The site on this target, a nonstructural protein, poses a mixed chemical problem. Its strands carry aliphatic side chains suited to burial away from water, while its loops present polar side chains and backbone groups that need hydrogen-bond partners once covered. The binder is a 126-residue nanobody. All structures and changes in binding described here are computed, not measured.

Target sequence: MENLMSQQIYAKIKKSSKYYGQTRPGARFPVHIEHQGEWEYTVHGNQNYYRLRDVNLFVVGEDGRELRIA

Starting nanobody: EVQLVESGGGLVQPGGSLRLSCAASGFPFDLALMYWVRQAPGKGLEWVATIFPLGDITYYVDSVKGRFTISRDNAKKSLYLQMNSLRAEDTAVYYCARHRVPKPGESASGGPGNYRGQGTLVTVSS

Predicted structure:
């Protein structure tokens, strides 16, 4: 089996998010996804907790290219 | 020893359907975010679809929305991709891949890296 993708997930903040502007447009930052008990999931990184709807999620292949996955 | 084994590819005419399967072993499947990527000949990887650990949240690349359905069966440790209304542009090797989502209170630090299997070839041709 071949490992194509890093363990690290990254996020970019969507224009529709109230958090848009916390980074430059298109900037990615490392995150991890957390399962919150009564909440489904949150995305933790950039010293903040985001809802899934606030961000797009990416992985980076071993060739260094971004691949959106959510 | 993490293993992901894709199957179900083949030759199909435009407008046809295929169902891909991914058999997973060696990790807690019910904690994994699973996704499909594809690679057309001579091209880079393209993300296709993602499904969250409980099967409750899915995402699709725009080019496959309404045609492809990602699903999972956590009891069978299996991931699926139902592909309908296939087009020549869907020709690619399809790979399943995983990412671990920690439970509340668990460390987010990585276990084994993200993995893909050997792939299964889908050819859409007249």
């Amino acid at each position: 089996m071949e490992n194509l993708m890093s363990q690290q997930i990254y996020a970019k903040i969507k224009k529709s998010s109230k958090y848009y502007g916390q980074t430059r447009p298109g900037a990615r930052f490392p995150v991890h996804i957390e399962h919150q008990g009564e909440w489904e999931y949150t995305v933790h990184g950039n010293q903040n907790y985001y809802r899934l709807r606030d961000v797009n999620l990416f992985v980076v292949g071993e060739d260094g290219r971004e691949l959106r996955i959510a | 020893e993490v293993q992901l084994v894709e199957s179900g590819g083949g030759l199909v005419q435009p407008g046809g359907s295929l169902r891909l399967s991914c058999a997973a072993s060696g990790f807690p499947f019910d904690l994994a975010l699973m996704y499909w990527v594809r690679q057309a000949p001579g091209k880079g990887l393209e993300w296709v679809a993602t499904i969250f650990p409980l099967g409750d949240i899915t995402y699709y690349v725009d080019s496959v929305k309404g045609r492809f359905t990602i699903s999972r069966d956590n009891a069978k440790k299996s991931l699926y991709l139902q592909m309908n209304s296939l087009r020549a542009e869907d020709t690619a090797v399809y790979y399943c891949a995983r990412h671990r989502v920690p439970k509340p209170g668990e460390s987010a630090s990585g276990g084994p890296g993200n993995y893909r299997g050997q792939g299964t070839l889908v050819t859409v041709s007249s």

Numbering is sequential along each chain, not by an antibody scheme. Residues belong to the binder unless labelled as the target's, and CDR1 to CDR3 are its variable loops.

## Design 1

The changes p.His99Phe/p.Pro102Leu lie in CDR3. His99 contacts target Gln7 and Ile9 and hydrogen-bonds to the former's backbone, while Pro102 grazes target Ile33. The variant is predicted to be affinity-enhancing relative to the start, and both changes are carried forward.

Phe99 rests on target Gln8 and Ile9. Leu102 meets target His32 and forms backbone-to-backbone hydrogen bonds with target Ile33 and His35. Replacing proline frees a backbone NH, which plausibly permits this pairing, although either change could contribute.

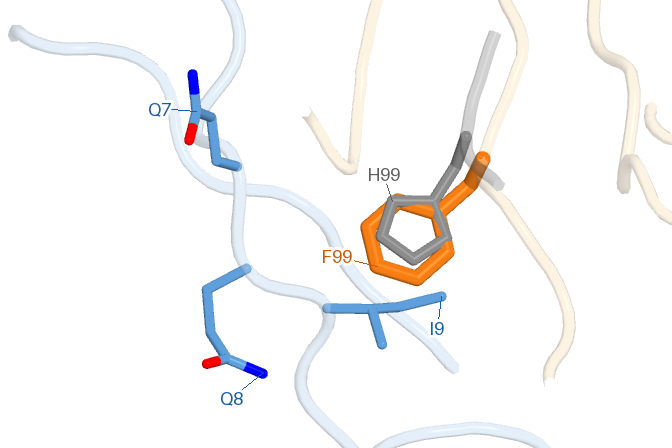
The p.His99Phe change (old side chain gray, new orange) beside target Gln7, Gln8 and Ile9 (blue). Throughout, dashed lines are the polar contacts of just the one model drawn; the text counts only contacts that most of the models share.

## Design 2

In p.Leu31Asp/p.Asn114Ser, CDR1 Leu31 has no lasting target contact, whereas CDR3 Asn114 touches target Met5 and hydrogen-bonds with target Asn3 and Ser6. With both changes in place, predicted binding is stronger than for the best design so far, and they are kept.

Asp31 also lacks a steady partner, and Ser114 only skims target Met5, Ser6 and Gln7. These contacts do not explain the gain.

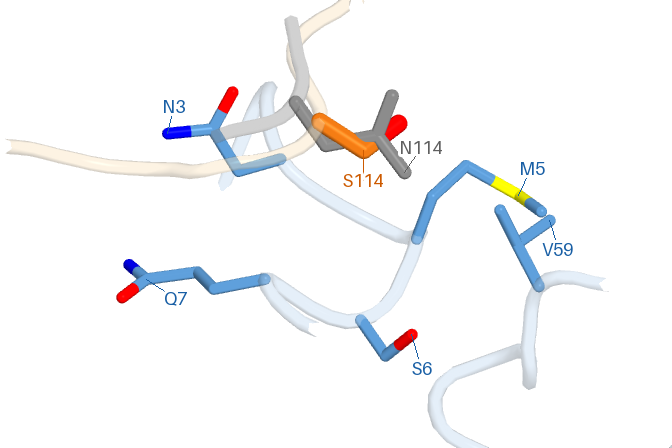
The p.Asn114Ser change near target Asn3, Met5, Ser6 and Gln7.

## Design 3

The change p.Val101Asn replaces a CDR3 valine lying against target Ile33, Glu34, His35 and Tyr41. Modelled binding deteriorates sharply against the best design so far, so valine stays.

Asn101 hydrogen-bonds with target His32 and Ile33, but neighbouring Leu102 loses its backbone pairing. Valine, nonpolar and inclined to extended conformations, may hold this segment in register.

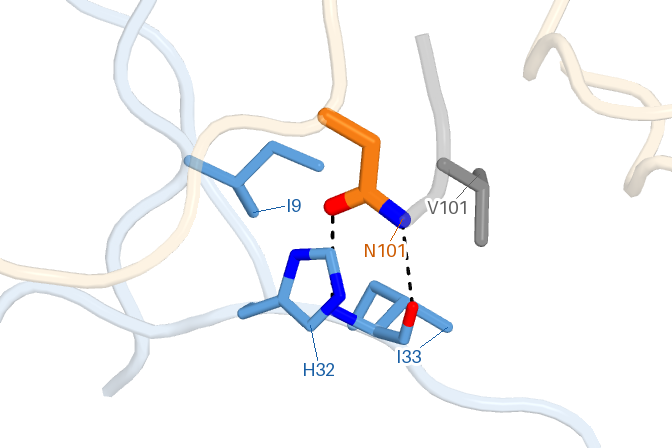
The p.Val101Asn change near target Ile9, His32 and Ile33, with the old binder overlaid on the new pose.

## Design 4

In CDR2, p.Tyr59Val removes a ring that rests on target Ala70. The binder is then expected to hold the target more loosely than the best design so far does, and Tyr59 is retained.

Val59 still reaches the same alanine. A broad ring may cover it better, but the contacts alone give no explanation.

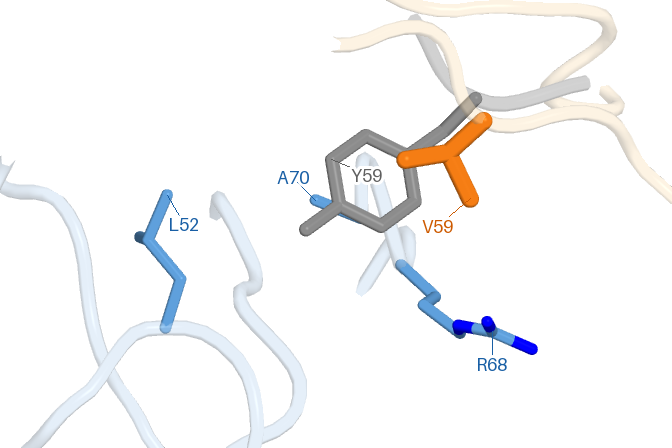
The p.Tyr59Val change beside target Leu52, Arg68 and Ala70.

## Design 5

The change p.Leu33Tyr enlarges a CDR1 residue in light contact with target Ile33 and Ile69. It is predicted to be strongly affinity-lowering relative to the best design so far and is discarded.

The complex cannot be modelled reliably, so the new contacts are unknown. Tyrosine may be too bulky for the available space.

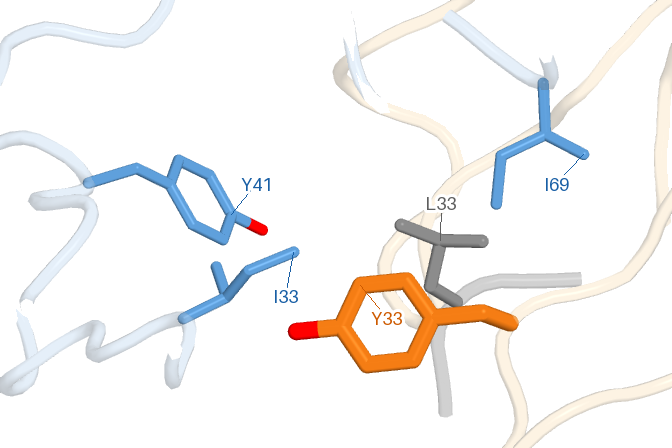
The p.Leu33Tyr change near target Ile33, Tyr41 and Ile69.

## Design 6

The pair p.Phe99His/p.Leu102Pro restores the starting residues. Phe99 contacts target Gln7, Gln8 and Ile9; Leu102 touches target His32 and pairs with the backbone of target Ile33 and His35. With these reversions, computed binding is weaker than for the best design so far, and neither is kept.

His99 retains only target Ile9, and Pro102 loses the backbone bonds, consistent with proline's inability to donate a hydrogen bond.

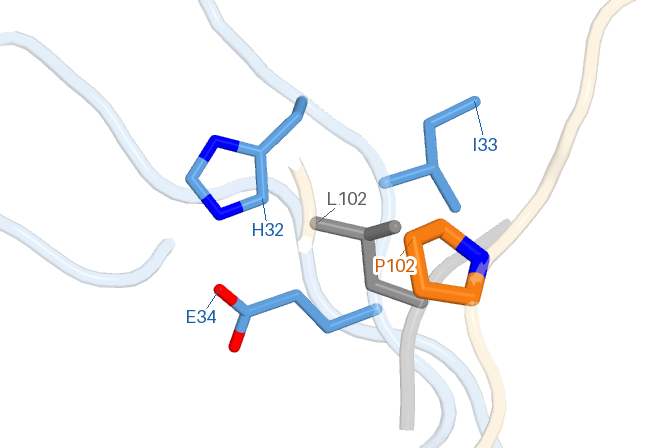
The p.Leu102Pro change beside target His32, Ile33 and Glu34.

## Design 7

In CDR2, p.Leu54Met replaces a leucine that contacts target His35 and hydrogen-bonds through its backbone to target Tyr41. Predicted binding remains comparable to that of the best design so far, which keeps Leu54.

Met54 merely brushes target Glu38 and Tyr41, while Leu102 gains contact with target Glu34. The lost interactions may be minor or compensated.

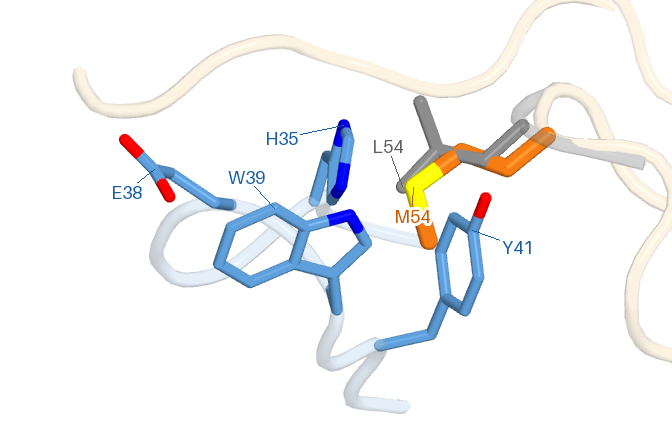
The p.Leu54Met change near target His35, Glu38, Trp39 and Tyr41.

## Design 8

The changes p.Thr50Arg/p.Asp56Arg alter CDR2, where Thr50 hydrogen-bonds to the backbone of target Ile69 and Asp56 to target Tyr41. The binder's predicted hold is far looser than that of the best design so far, and both are dropped.

No dependable bound arrangement emerges. Long, cationic side chains probably fit poorly where short polar ones make close bonds, though either change could be responsible.

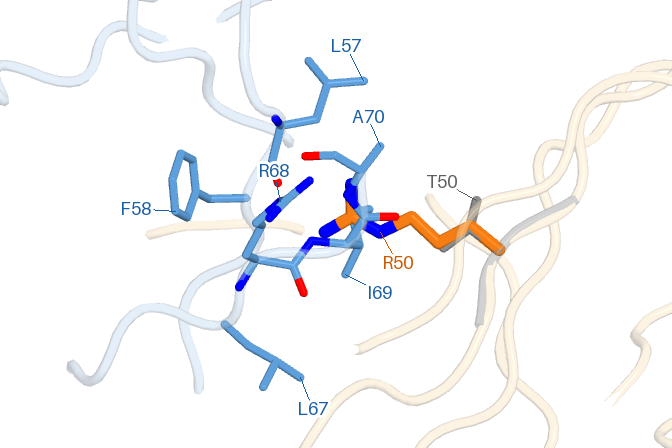
The p.Thr50Arg change near target Leu67, Arg68, Ile69 and Ala70, with the variant overlaid on the earlier pose.

## Design 9

In p.Phe99Met/p.Leu102Gln, the outgoing phenylalanine lies along target Gln7 to Ile9, and the leucine engages target His32, Ile33 and His35. The variant is computed to be affinity-lowering against the best design so far and is set aside.

Met99 contacts target Gln7 and Ile9. Gln102 preserves the backbone pairing and adds a hydrogen bond to target His32. Ordering these flexible side chains, or desolvating the amide, may cost more than that bond returns.

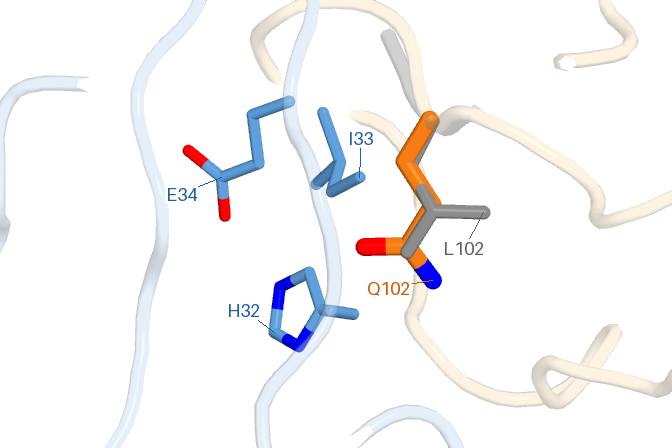
The p.Leu102Gln change beside target His32, Ile33 and Glu34.

## Design 10

The pair p.Phe52Tyr/p.Ser114Asn alters CDR2 Phe52, seated among target Ile33, Tyr41 and Leu52, and Ser114, which skims target Met5 to Gln7. With both in place, modelled binding is much weaker than for the best design so far, and neither is adopted.

Tyr52 loses target Ile33, while Asn114 contacts target Met5 and hydrogen-bonds to target Asn3. A hydroxyl may be unwelcome in this nonpolar cluster, but its effect is not isolated.

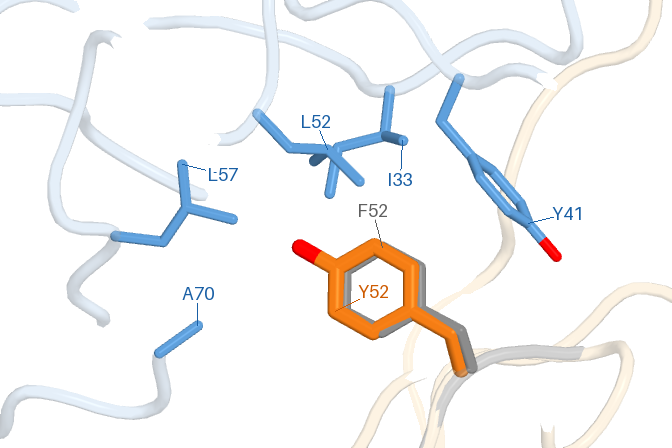
The p.Phe52Tyr change among target Ile33, Tyr41, Leu52 and Leu57.

## Design 11

Here p.Leu102Pro is made alone, replacing the leucine that touches target His32 and pairs with target Ile33 and His35. Predicted binding deteriorates relative to the best design so far, so Leu102 stays.

Pro102 has no persistent target contact, and Val101 loses target Glu34. This isolates a preference for leucine over proline, probably reflecting both backbone pairing and side-chain contact.

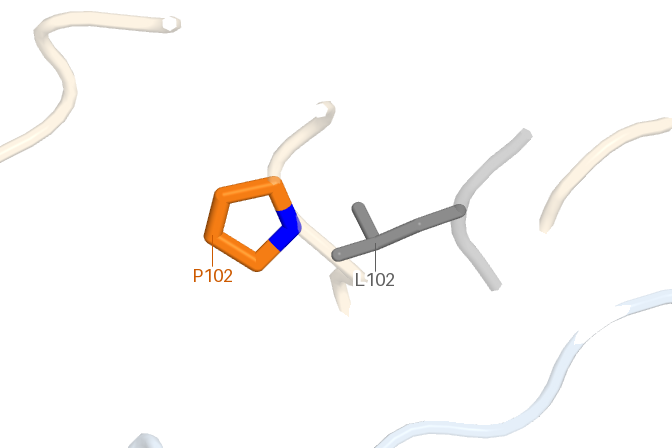
The p.Leu102Pro change, with the old binder overlaid on the new pose and no target residue near enough to draw.

## Design 12

In CDR3, p.Gly113Leu adds a side chain where glycine grazes target Gln7. The binder is expected to hold on more loosely than the best design so far does, and glycine is retained.

Leu113 makes the same marginal contact. It may restrict the loop without burying enough surface in return.

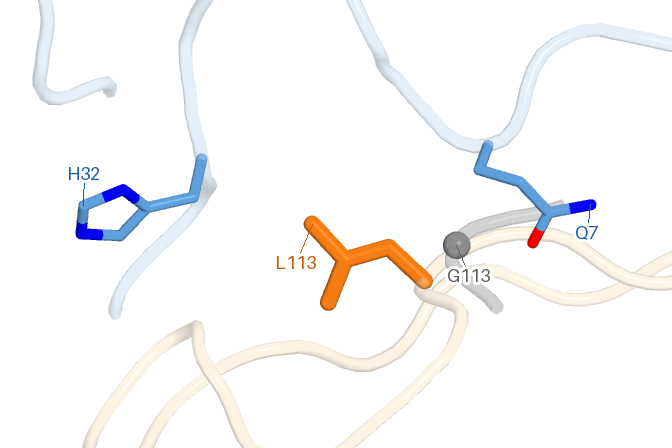
The p.Gly113Leu change near target Gln7 and His32.

## Design 13

The change p.Phe99Gly removes the side chain covering target Gln7, Gln8 and Ile9. It is predicted to be affinity-lowering against the best design so far and is not kept.

Gly99 scarcely reaches target Gln7 and Ile9. Although Arg98 gains a hydrogen bond to target Gln7, Leu102 loses its bond to target His35. An unfilled space and a looser loop are plausible causes.

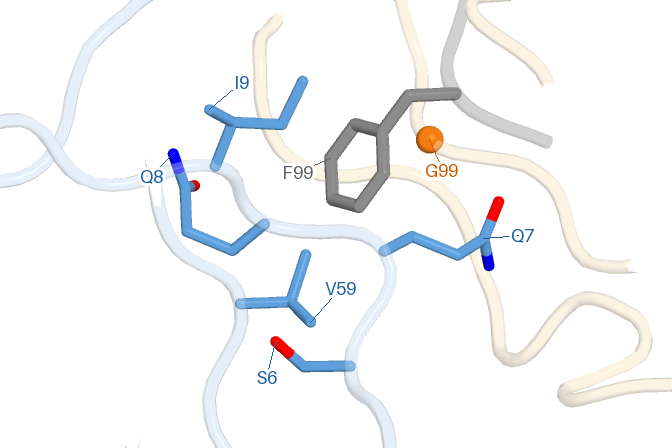
The p.Phe99Gly change near target Gln7, Gln8, Ile9 and Val59.

## Design 14

The change p.Phe99Leu exchanges the same ring, lying on target Gln7 to Ile9, for a branched aliphatic group. With it in place, predicted binding is far stronger than for the best design so far, and it is carried forward.

Leu99 nestles against target Ile9 and Val59. Its shape appears to fit this aliphatic patch, whereas phenylalanine lies partly along polar glutamines.

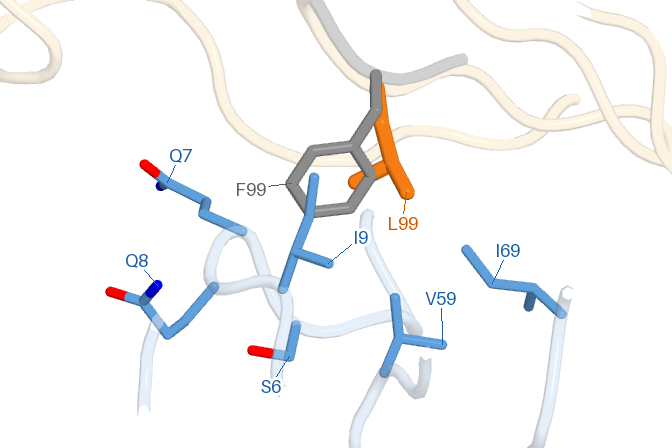
The p.Phe99Leu change near target Gln7, Ile9, Val59 and Ile69.

## Design 15

In p.Val101Leu/p.Ser114Asn, the outgoing valine contacts target Ile33, Glu34 and Tyr41, and the serine now rests on target Met5. Computed binding deteriorates greatly from the best design so far, and both changes are dropped.

Asn114 adds hydrogen bonds to the backbone of target Met5 and Ser6, but Leu101 loses target Glu34 and Asp56 its bond to target Tyr41. The larger leucine may displace nearby loops, although Asn114 could also be responsible.

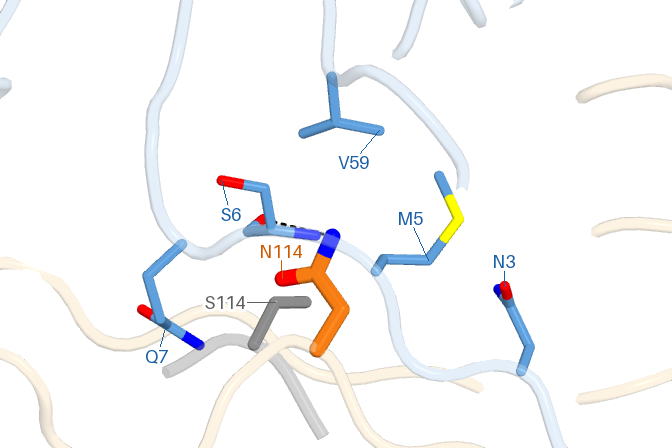
The p.Ser114Asn change near target Asn3, Met5, Ser6 and Gln7.

## Design 16

The pair p.Tyr59Phe/p.Ser114Gln alters residues resting on target Ala70 and Met5, respectively. The binder is predicted to hold the target more loosely than the best design so far does, so neither change is retained.

Phe59 keeps its contact, while Gln114 leaves target Met5 and only brushes target Leu4. Glutamine may be too long here, but loss of the tyrosine hydroxyl could also matter.

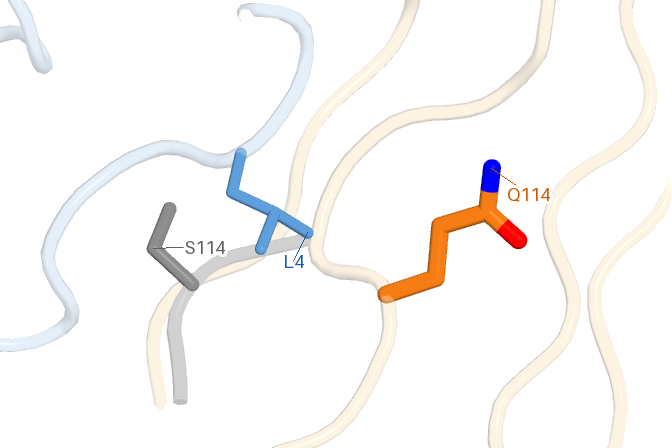
The p.Ser114Gln change near target Leu4, with the old binder overlaid on the new pose.

## Design 17

In p.Tyr35Val/p.Gly113Leu, CDR1 Tyr35 lies against target Ile69, and Gly113 grazes target Asn3 and Gln7. The variant is modelled as strongly affinity-lowering against the best design so far and is discarded.

Val35 still meets target Ile69, and Leu113 skims target Asn3 and Leu4. Leu54, Asp56 and Pro104 lose interactions with target His35, Tyr41 and Gln36, respectively, suggesting a wider shift that cannot be assigned to either change.

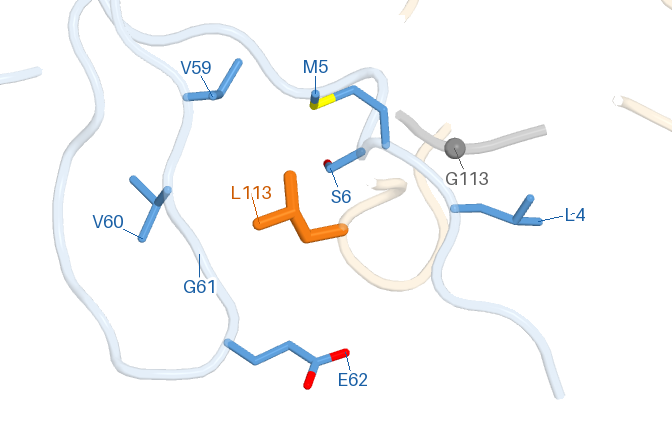
The p.Gly113Leu change near target Leu4, Met5 and Val59, with the old binder overlaid on the new pose.

## Preferences of the site

Design 14 is the best overall. It carries p.Leu31Asp/p.His99Leu/p.Pro102Leu/p.Asn114Ser, has a confidently modelled interface, and is predicted to bind far more strongly than the starting nanobody.

Final sequence: EVQLVESGGGLVQPGGSLRLSCAASGFPFDDALMYWVRQAPGKGLEWVATIFPLGDITYYVDSVKGRFTISRDNAKKSLYLQMNSLRAEDTAVYYCARLRVLKPGESASGGPGSYRGQGTLVTVSS

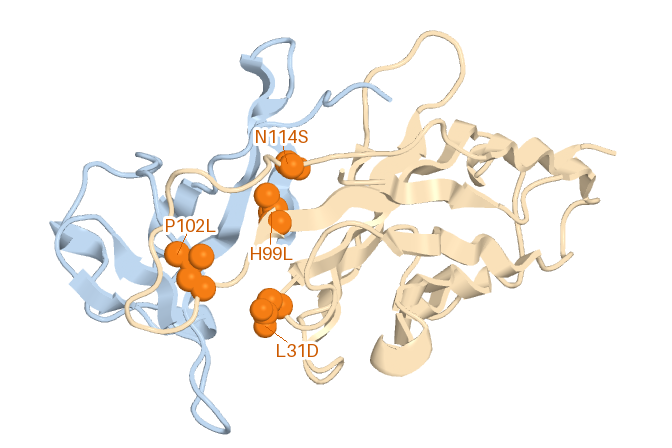
The final complex, with the target pale blue, the binder pale orange and side chains that differ from the start as orange spheres.

The predictions favor closely fitted nonpolar side chains combined with backbone pairing. In CDR3, this means leucine at 99 against target Ile9 and Val59, compact valine at 101 against target Ile33 and Tyr41, and leucine at 102, its backbone bonded to target Ile33 and His35. Small residues appear to suit 113 and 114, although Ser114, like Asp31, is never tested alone.

Elsewhere, aromatic residues carry much of the modelled interface: Phe52 among target Ile33, Tyr41 and Leu52, and Tyr35, framework Trp47 and Tyr59 along target Leu67 to Ala70. Short, polar Thr50 and Asp56 supply hydrogen bonds, and position 54 tolerates leucine or methionine.

Single changes argue against tyrosine at 33, valine at 59, glycine at 99, asparagine at 101, proline at 102 and leucine at 113. Paired changes caution, less specifically, against arginines at 50 and 56, tyrosine at 52 and leucine at 101. Overall, the predictions favor preserving shape and backbone pairing over adding side-chain hydrogen bonds.